Side-chain choices in a minibinder for ClpS

A binder at this site on ClpS, the ATP-dependent Clp protease adapter protein from Nitrospirota, faces a mixed chemical surface. Leucines, isoleucine and prolines offer nonpolar area to cover, but among them lie charged side chains that need either water or a partner.

Target sequence: MATQPSTKLASHLKQRLTLIPRFKVLLHNDDRNSMQHVVGVLRRVFRISRERAEQIMLEAHQKGIALCAVEPLETAELHRDQLVSASLTATIEPE

The starting design is a helical minibinder of 83 residues: NAWLIALHEELTELYELAKKSAAKKLFRKLEKNFKKFLKVFDAVINKGDESKKPEAYMLVYKLQLILEEIIKKEEERERRASQ

In silico complex, binder last:
């Protein structure tokens, strides 16, 4: 087939942008920490509202895991480490 | 520093490609932040200023968000052109 594929700018940019990976920062449920502690840590680390932090905490409790943020690797590693330093269980994974 | 160097390469390619966008206001925003990223990148990589690494990664993130806006605008333009 001699035809060239479509190279619409939006599709090209989107395809290229996926080569820059972003990482999910995931909070895992645990029974060791008070709700107040979890919410306080999430607000401090991610600079989010109390309401958003409560949503994340409740999701982790209800589903076992909750998404905190999607961010570049080194930032995700920093935030994961900050959560762990505050006695929370957290991991990162590719988006 | 291999990860940041790889990101610099990919963002440079994206920046050059984004020059073709008709969304000129968004491209100027991208350009401003890309030039800032280049200065911070140089400080980290060529001058060894490790204290600038967090800023470099925050600029990577900001650039990704602006590129997503540009993509959205280009998709709208392409959609309207096909109607």
């Amino acid at each position: 087939m001699a035809t060239q594929p479509s190279t619409k700018l939006a599709s090209h940019l989107k395809q290229r942008l996926t080569l820059i990976p972003r990482f999910k920062v995931l909070l895992h449920n645990d029974d060791r920490n008070s709700m107040q502690h979890v919410v306080g840590v999430l607000r401090r680390v991610f600079r989010i509202s109390r309401e958003r932090a409560e949503q994340i905490m409740l999701e982790a409790h209800q589903k076992g895991i909750a998404l905190c943020a999607v961010e570049p690797l080194e930032t995700a590693e920093l935030h994961r480490d900050q959560l762990v330093s505050a006695s929370l269980t957290a991991t990162i994974e590719p988006e | 520093n291999a990860w940041l160097i790889a990101l610099h390469e990919e963002l440079t390619e994206l920046y050059e490609l984004a020059k073709k966008s008709a969304a000129k206001k968004l491209f100027r925003k991208l350009e401003k932040n890309f030039k800032k990223f280049l200065k911070v990148f140089d400080a980290v990589i060529n001058k060894g200023d490790e204290s600038k690494k967090p800023e470099a990664y925050m600029l990577v993130y900001k650039l990704q968000l602006i590129l997503e806006e540009i993509i959205k605008k280009e998709e709208e333009r392409e959609r309207r052109a096909s109607q």

All structures and outcomes here are computed, and none comes from a measurement. Each variant makes changes to the template, meaning the best binder design so far, and is compared with it.

What are L14->Y and E78->H likely to do to binding? Likely diminish it. The binder's L14, on helix 1, nestles among target L13, R16, L17 and I20, while its E78, on helix 3, has no steady partner. Tyrosine may be too bulky for the leucine's place, but the variant has no reliable pose to confirm this.

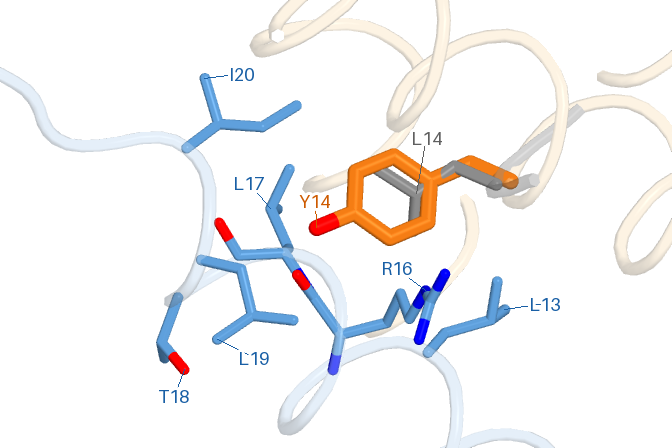
L14->Y overlaid on the template's pose, with the old side chain gray, the new one orange and target residues, including L13, R16, L17 and I20, blue. Dashes in these pictures mark polar contacts in a single prediction; the text follows the consensus of the predictions, so the two can differ.

Do E10->W and L11->V impair binding? Yes, predicted binding is impaired. On helix 1, E10 forms a salt bridge with target R16, and both E10 and L11 touch target I20. The variant cannot be placed with confidence, but tryptophan lacks the charge for that bridge and valine has less reach than leucine.

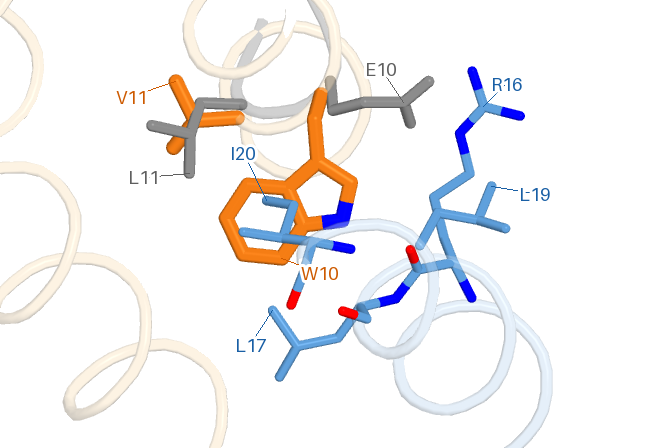
E10->W and L11->V overlaid on the template's pose, beside target R16, L19 and I20.

Do L17->F and E75->D strengthen or weaken the complex? They are predicted to weaken it. The binder's L17 lies against target L9, H12 and L13, and its E75 pairs with target K14. The new contacts are uncertain; a ring could crowd the first site, or the shorter acid could fall short of the lysine.

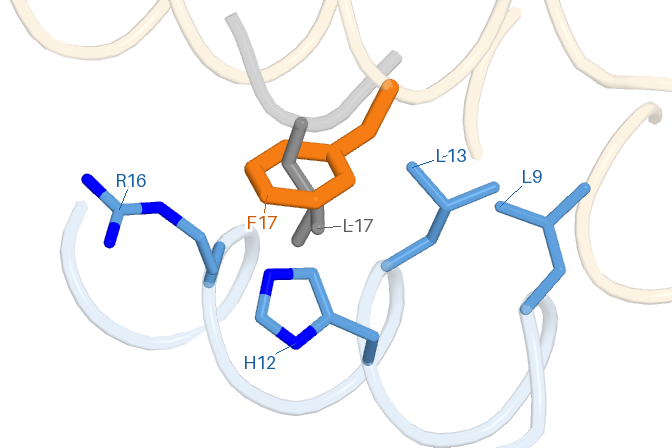
L17->F with target L9, H12, L13 and R16.

Do I71->Y and E78->Q make a better or a worse binder? A worse one, by prediction. I71, on helix 3, rests on target L13 and K14, whereas binder E78 has no lasting contact. Crowding by tyrosine is plausible, though no dependable pose emerges and neither change is tested alone.

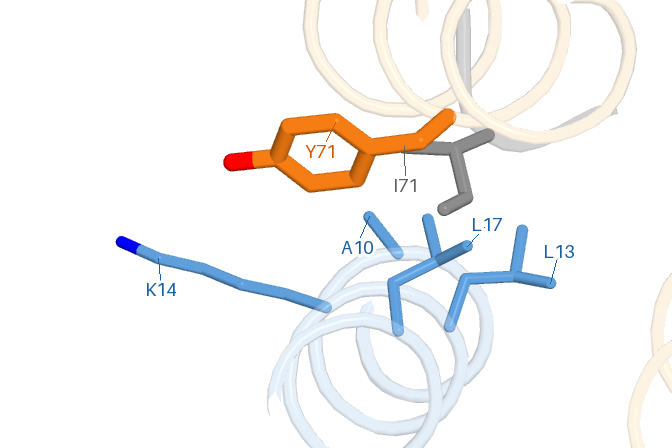
I71->Y with target A10, L13, K14 and L17.

Is binding gained or reduced with L14->H and E74->F? Reduced, in the model. Polar histidine replaces a leucine in largely nonpolar surroundings, and a bulky ring replaces the glutamate lying against target L9 and A10. Either could be responsible, since the variant's placement is unresolved.

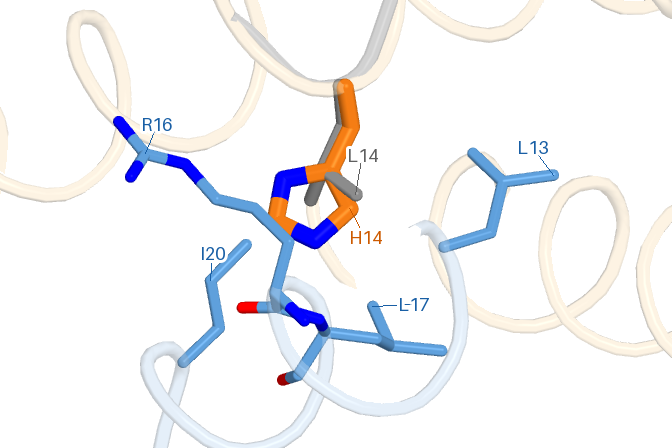
L14->H overlaid on the template's pose, among target L13, R16, L17 and I20.

Does the variant with L7->Y and E68->Q retain less affinity than the template? No, its predicted affinity is about the same. Tyrosine keeps the leucine's contact with target I20 and also reaches P21 and L73. Glutamine gives up a salt bridge to target R22 and only grazes target L17. Gain and loss may cancel, and the starting design remains the template.

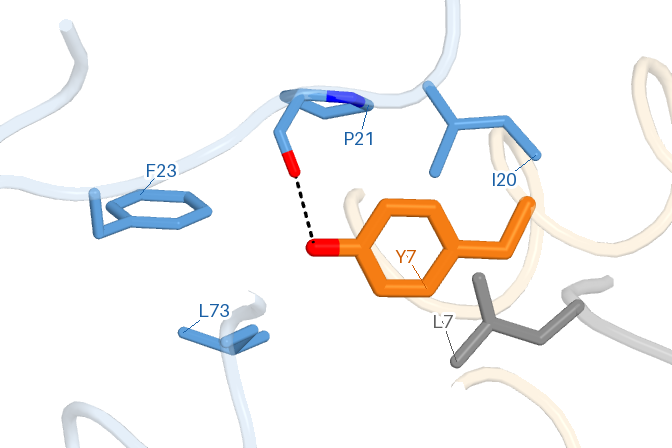
L7->Y with target I20, P21 and L73.

What are W3->R and L7->T likely to do to binding? Likely enhance it. Near the start of helix 1, tryptophan covers target P21 and L73; arginine keeps the L73 contact and adds a salt bridge to target E74. Threonine still touches target I20, although binder Q64 stops packing there. The new charge pair may explain the gain, but its effect is not isolated. Both changes enter the template.

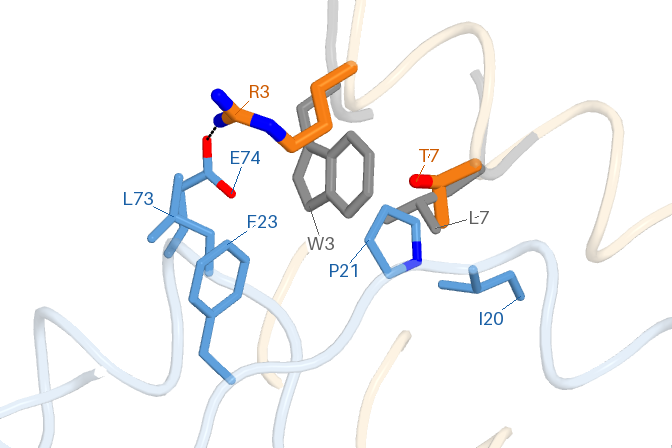
W3->R and L7->T with target I20, P21, L73 and E74.

Do L14->Y and Q64->D impair binding? Yes, predicted binding is severely impaired. In the template, L14 meets target L13, R16 and L17, and Q64, on helix 3, meets target L17 and R22. No trustworthy pose remains. Tyrosine may again fit poorly, and aspartate may bring a charge too near nonpolar surface.

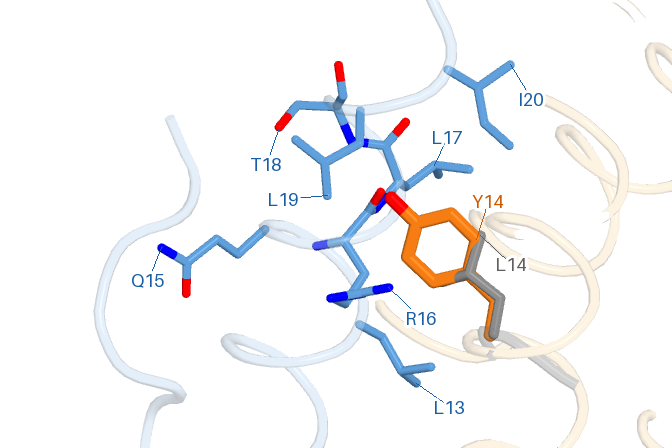
L14->Y overlaid on the template's pose, near target L13, R16, L17 and I20.

Do L11->M and M58->Y strengthen or weaken the complex? They weaken the modelled complex greatly. Binder L11 touches target I20, and binder M58 lies against target T75 and H79. A more flexible chain at the first position or a rigid ring at the second might disturb the fit, but without a credible pose the cause stays open.

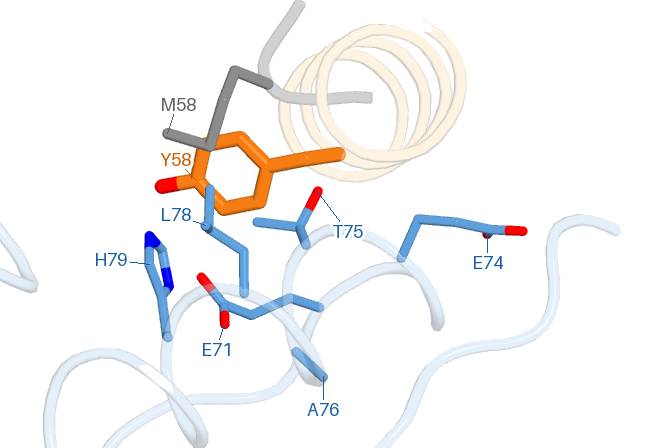
M58->Y overlaid on the template's pose, near target T75, L78 and H79.

Do E10->D and M58->S make a better or a worse binder? Neither; it is predicted to stay comparable. Aspartate keeps target I20 but loses L19 and the bridge to R16, while serine lets go of target T75 and H79. Binder E13 now pairs with target R16, which may compensate. Neither change is kept.

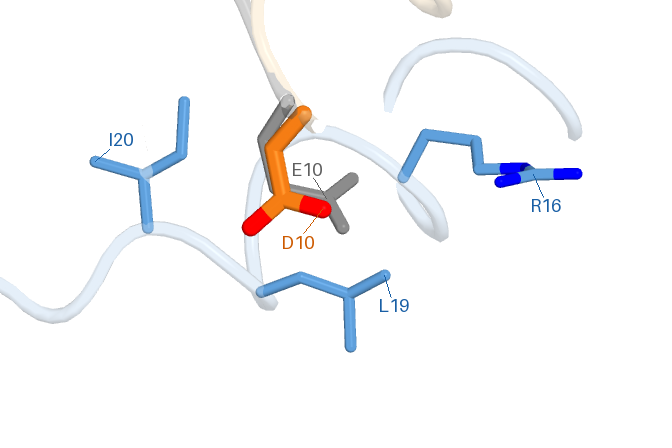
E10->D with target R16, L19 and I20.

Is binding gained or reduced with Y57->W and K72->E? Neither; computed binding is essentially unchanged. On helix 3, tryptophan preserves the tyrosine's packing against target P72 and E74 and its backbone hydrogen bond to T75, but drops the hydrogen bond to target E74. Binder position 72 has no stable contact with either side chain. The template stays as it is.

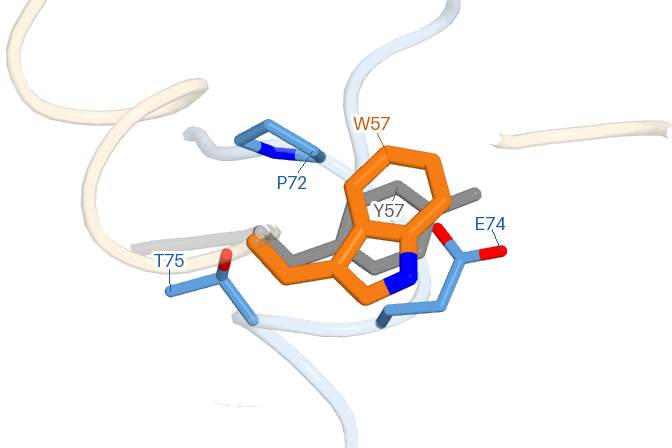
Y57->W with target P72, E74 and T75.

Does the variant with R3->E and A18->Y retain less affinity than the template? Yes, far less is predicted. The arginine paired with target E74 becomes an acid that could repel it. Binder A18, which just brushes target L13, becomes a large ring that may not fit. Both explanations are inferences, as the variant's pose is uncertain.

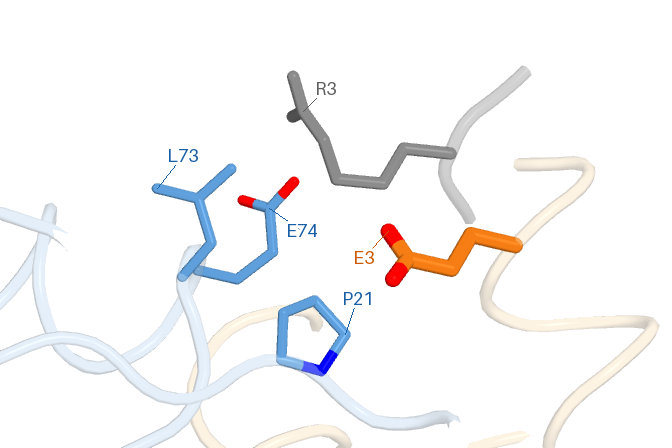
R3->E with target P21, L73 and E74.

What are Y61->I and Q64->I likely to do to binding? Likely very little. On helix 3, I61 keeps the tyrosine's contacts with target E71 and P72 and adds T75. Binder I64 holds target L17 but trades R22 for P72, and binder L67 loses target L17. These exchanges seem to balance, and they are not carried forward.

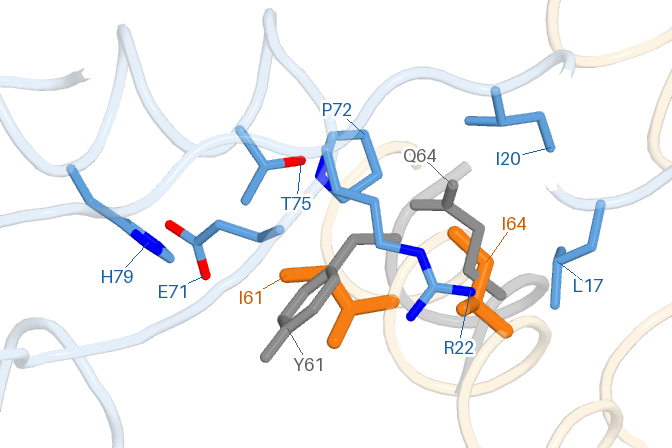
Y61->I and Q64->I with target L17, R22, E71, P72 and T75.

Do Y57->W and Y61->G impair binding? No, they greatly improve predicted binding, and both join the template. Tryptophan lies against target P72 and E74 without the tyrosine's hydrogen bonds, while glycine gives up target E71 and scarcely reaches P72. Binder Q64 regains target I20, and binder E78 loses a hydrogen bond to the backbone of target A10.

These contacts do not readily explain so large a gain. Since Y57->W makes little difference alongside K72->E, removing the side chain at 61 may let helix 3 settle better, perhaps in cooperation with the tryptophan.

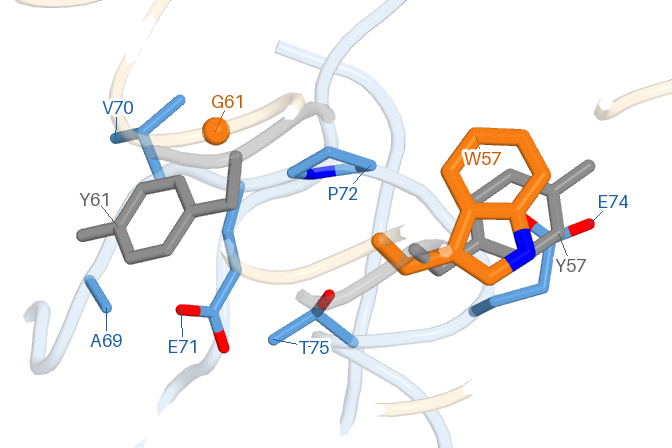
Y57->W and Y61->G with target E71, P72, E74 and T75.

Do Q64->V and L67->I strengthen or weaken the complex? They are expected to weaken it sharply. Valine keeps target L17 and R22 but loses the glutamine's packing against I20 and its hydrogen bond to that residue's backbone. Binder position 67 still touches target L17, now joined by binder E68. The lost bond may matter in this template; the earlier one, which tolerates Q64->I alongside Y61->I, lacks it already. Both new residues also branch near the backbone, which tends to suit helices poorly.

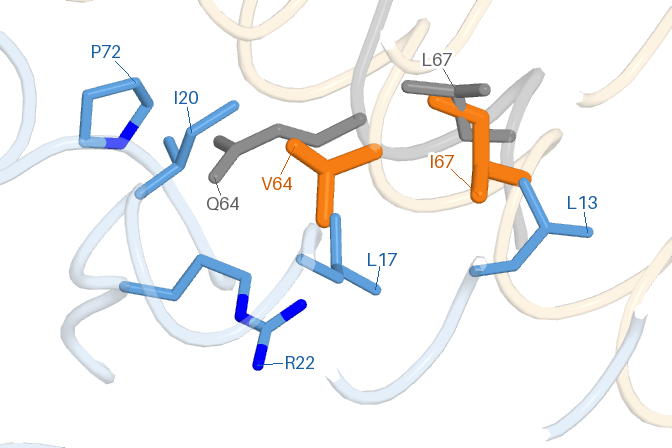
Q64->V and L67->I with target L17, I20 and R22.

Do G61->S and E74->N make a better or a worse binder? A worse one, as modelled. Serine touches target P72 more fully than glycine, and binder W57 and M58 regain contacts around target T75. Farther along, asparagine keeps target A10 but loses L9, as does binder K20 in the case of L9. Gains at one end of the interface may thus come at the expense of the other.

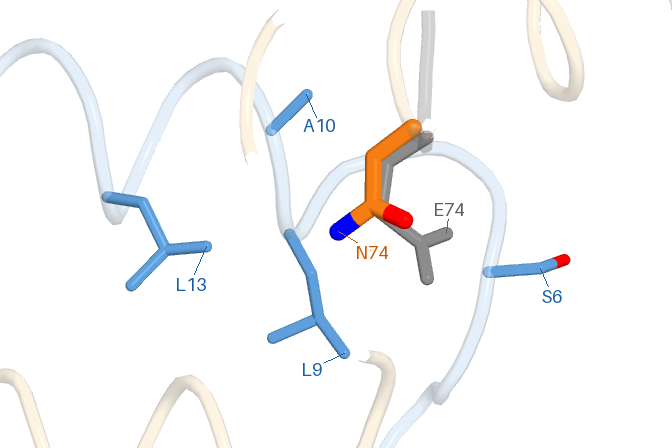
E74->N with target S6, L9, A10 and L13.

Is binding gained or reduced with A18->L and W57->M? Predicted binding is greatly reduced. Leucine makes fuller contact than alanine with target L13, while methionine keeps target E74 but leaves P72. Binder K20 loses target L9, although binder E75 and E78 gain contacts around target L9 and A10. Losing the ring against proline may be costly, or the larger residue at 18 may shift the binder.

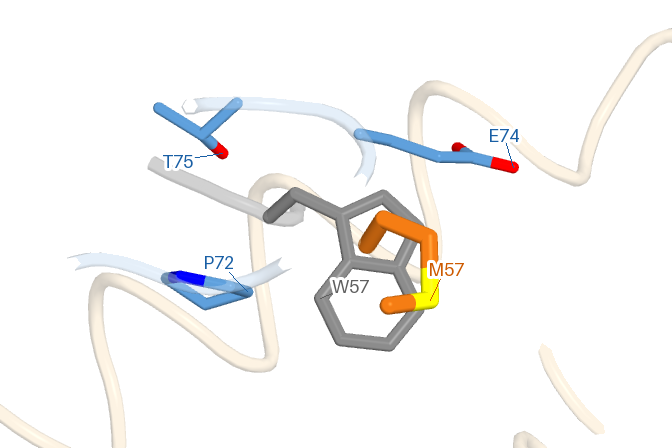
W57->M with target P72, E74 and T75.

The best design overall carries W3->R, L7->T, Y57->W and Y61->G. It has a confidently modelled interface and is predicted to bind far better than the start.

Final sequence: NARLIATHEELTELYELAKKSAAKKLFRKLEKNFKKFLKVFDAVINKGDESKKPEAWMLVGKLQLILEEIIKKEEERERRASQ

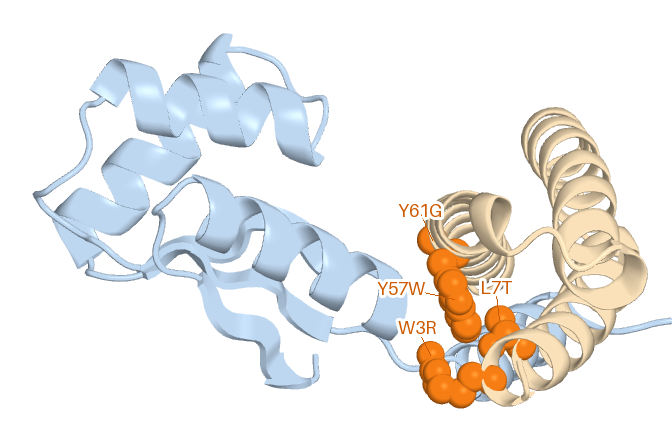
The whole final complex, with the target pale blue, the binder pale orange and side chains that differ from the start as orange spheres.

The predictions favor a binder whose helices 1 and 3 cover target L13, L17 and I20 with aliphatic side chains: leucines at binder positions 11, 14, 17 and 67, and isoleucine at 71. Threonine suffices at 7. Around them, charges are matched, with binder R3 facing target E74, an acid at 10 or 13 facing target R16, and binder E68 and E75 facing target R22 and K14. Near target P72, the favored combination is tryptophan at 57 and glycine at 61, with glutamine at 64 reaching the backbone of target I20.

Because the changes come in pairs, blame for any single one is tentative. Still, the predictions argue against rings at binder positions 14, 17 and 71, bulk at 18, an acid at 3, loss of the ring at 57, and short side chains at 64. Added contacts alone are no assurance of better predicted binding.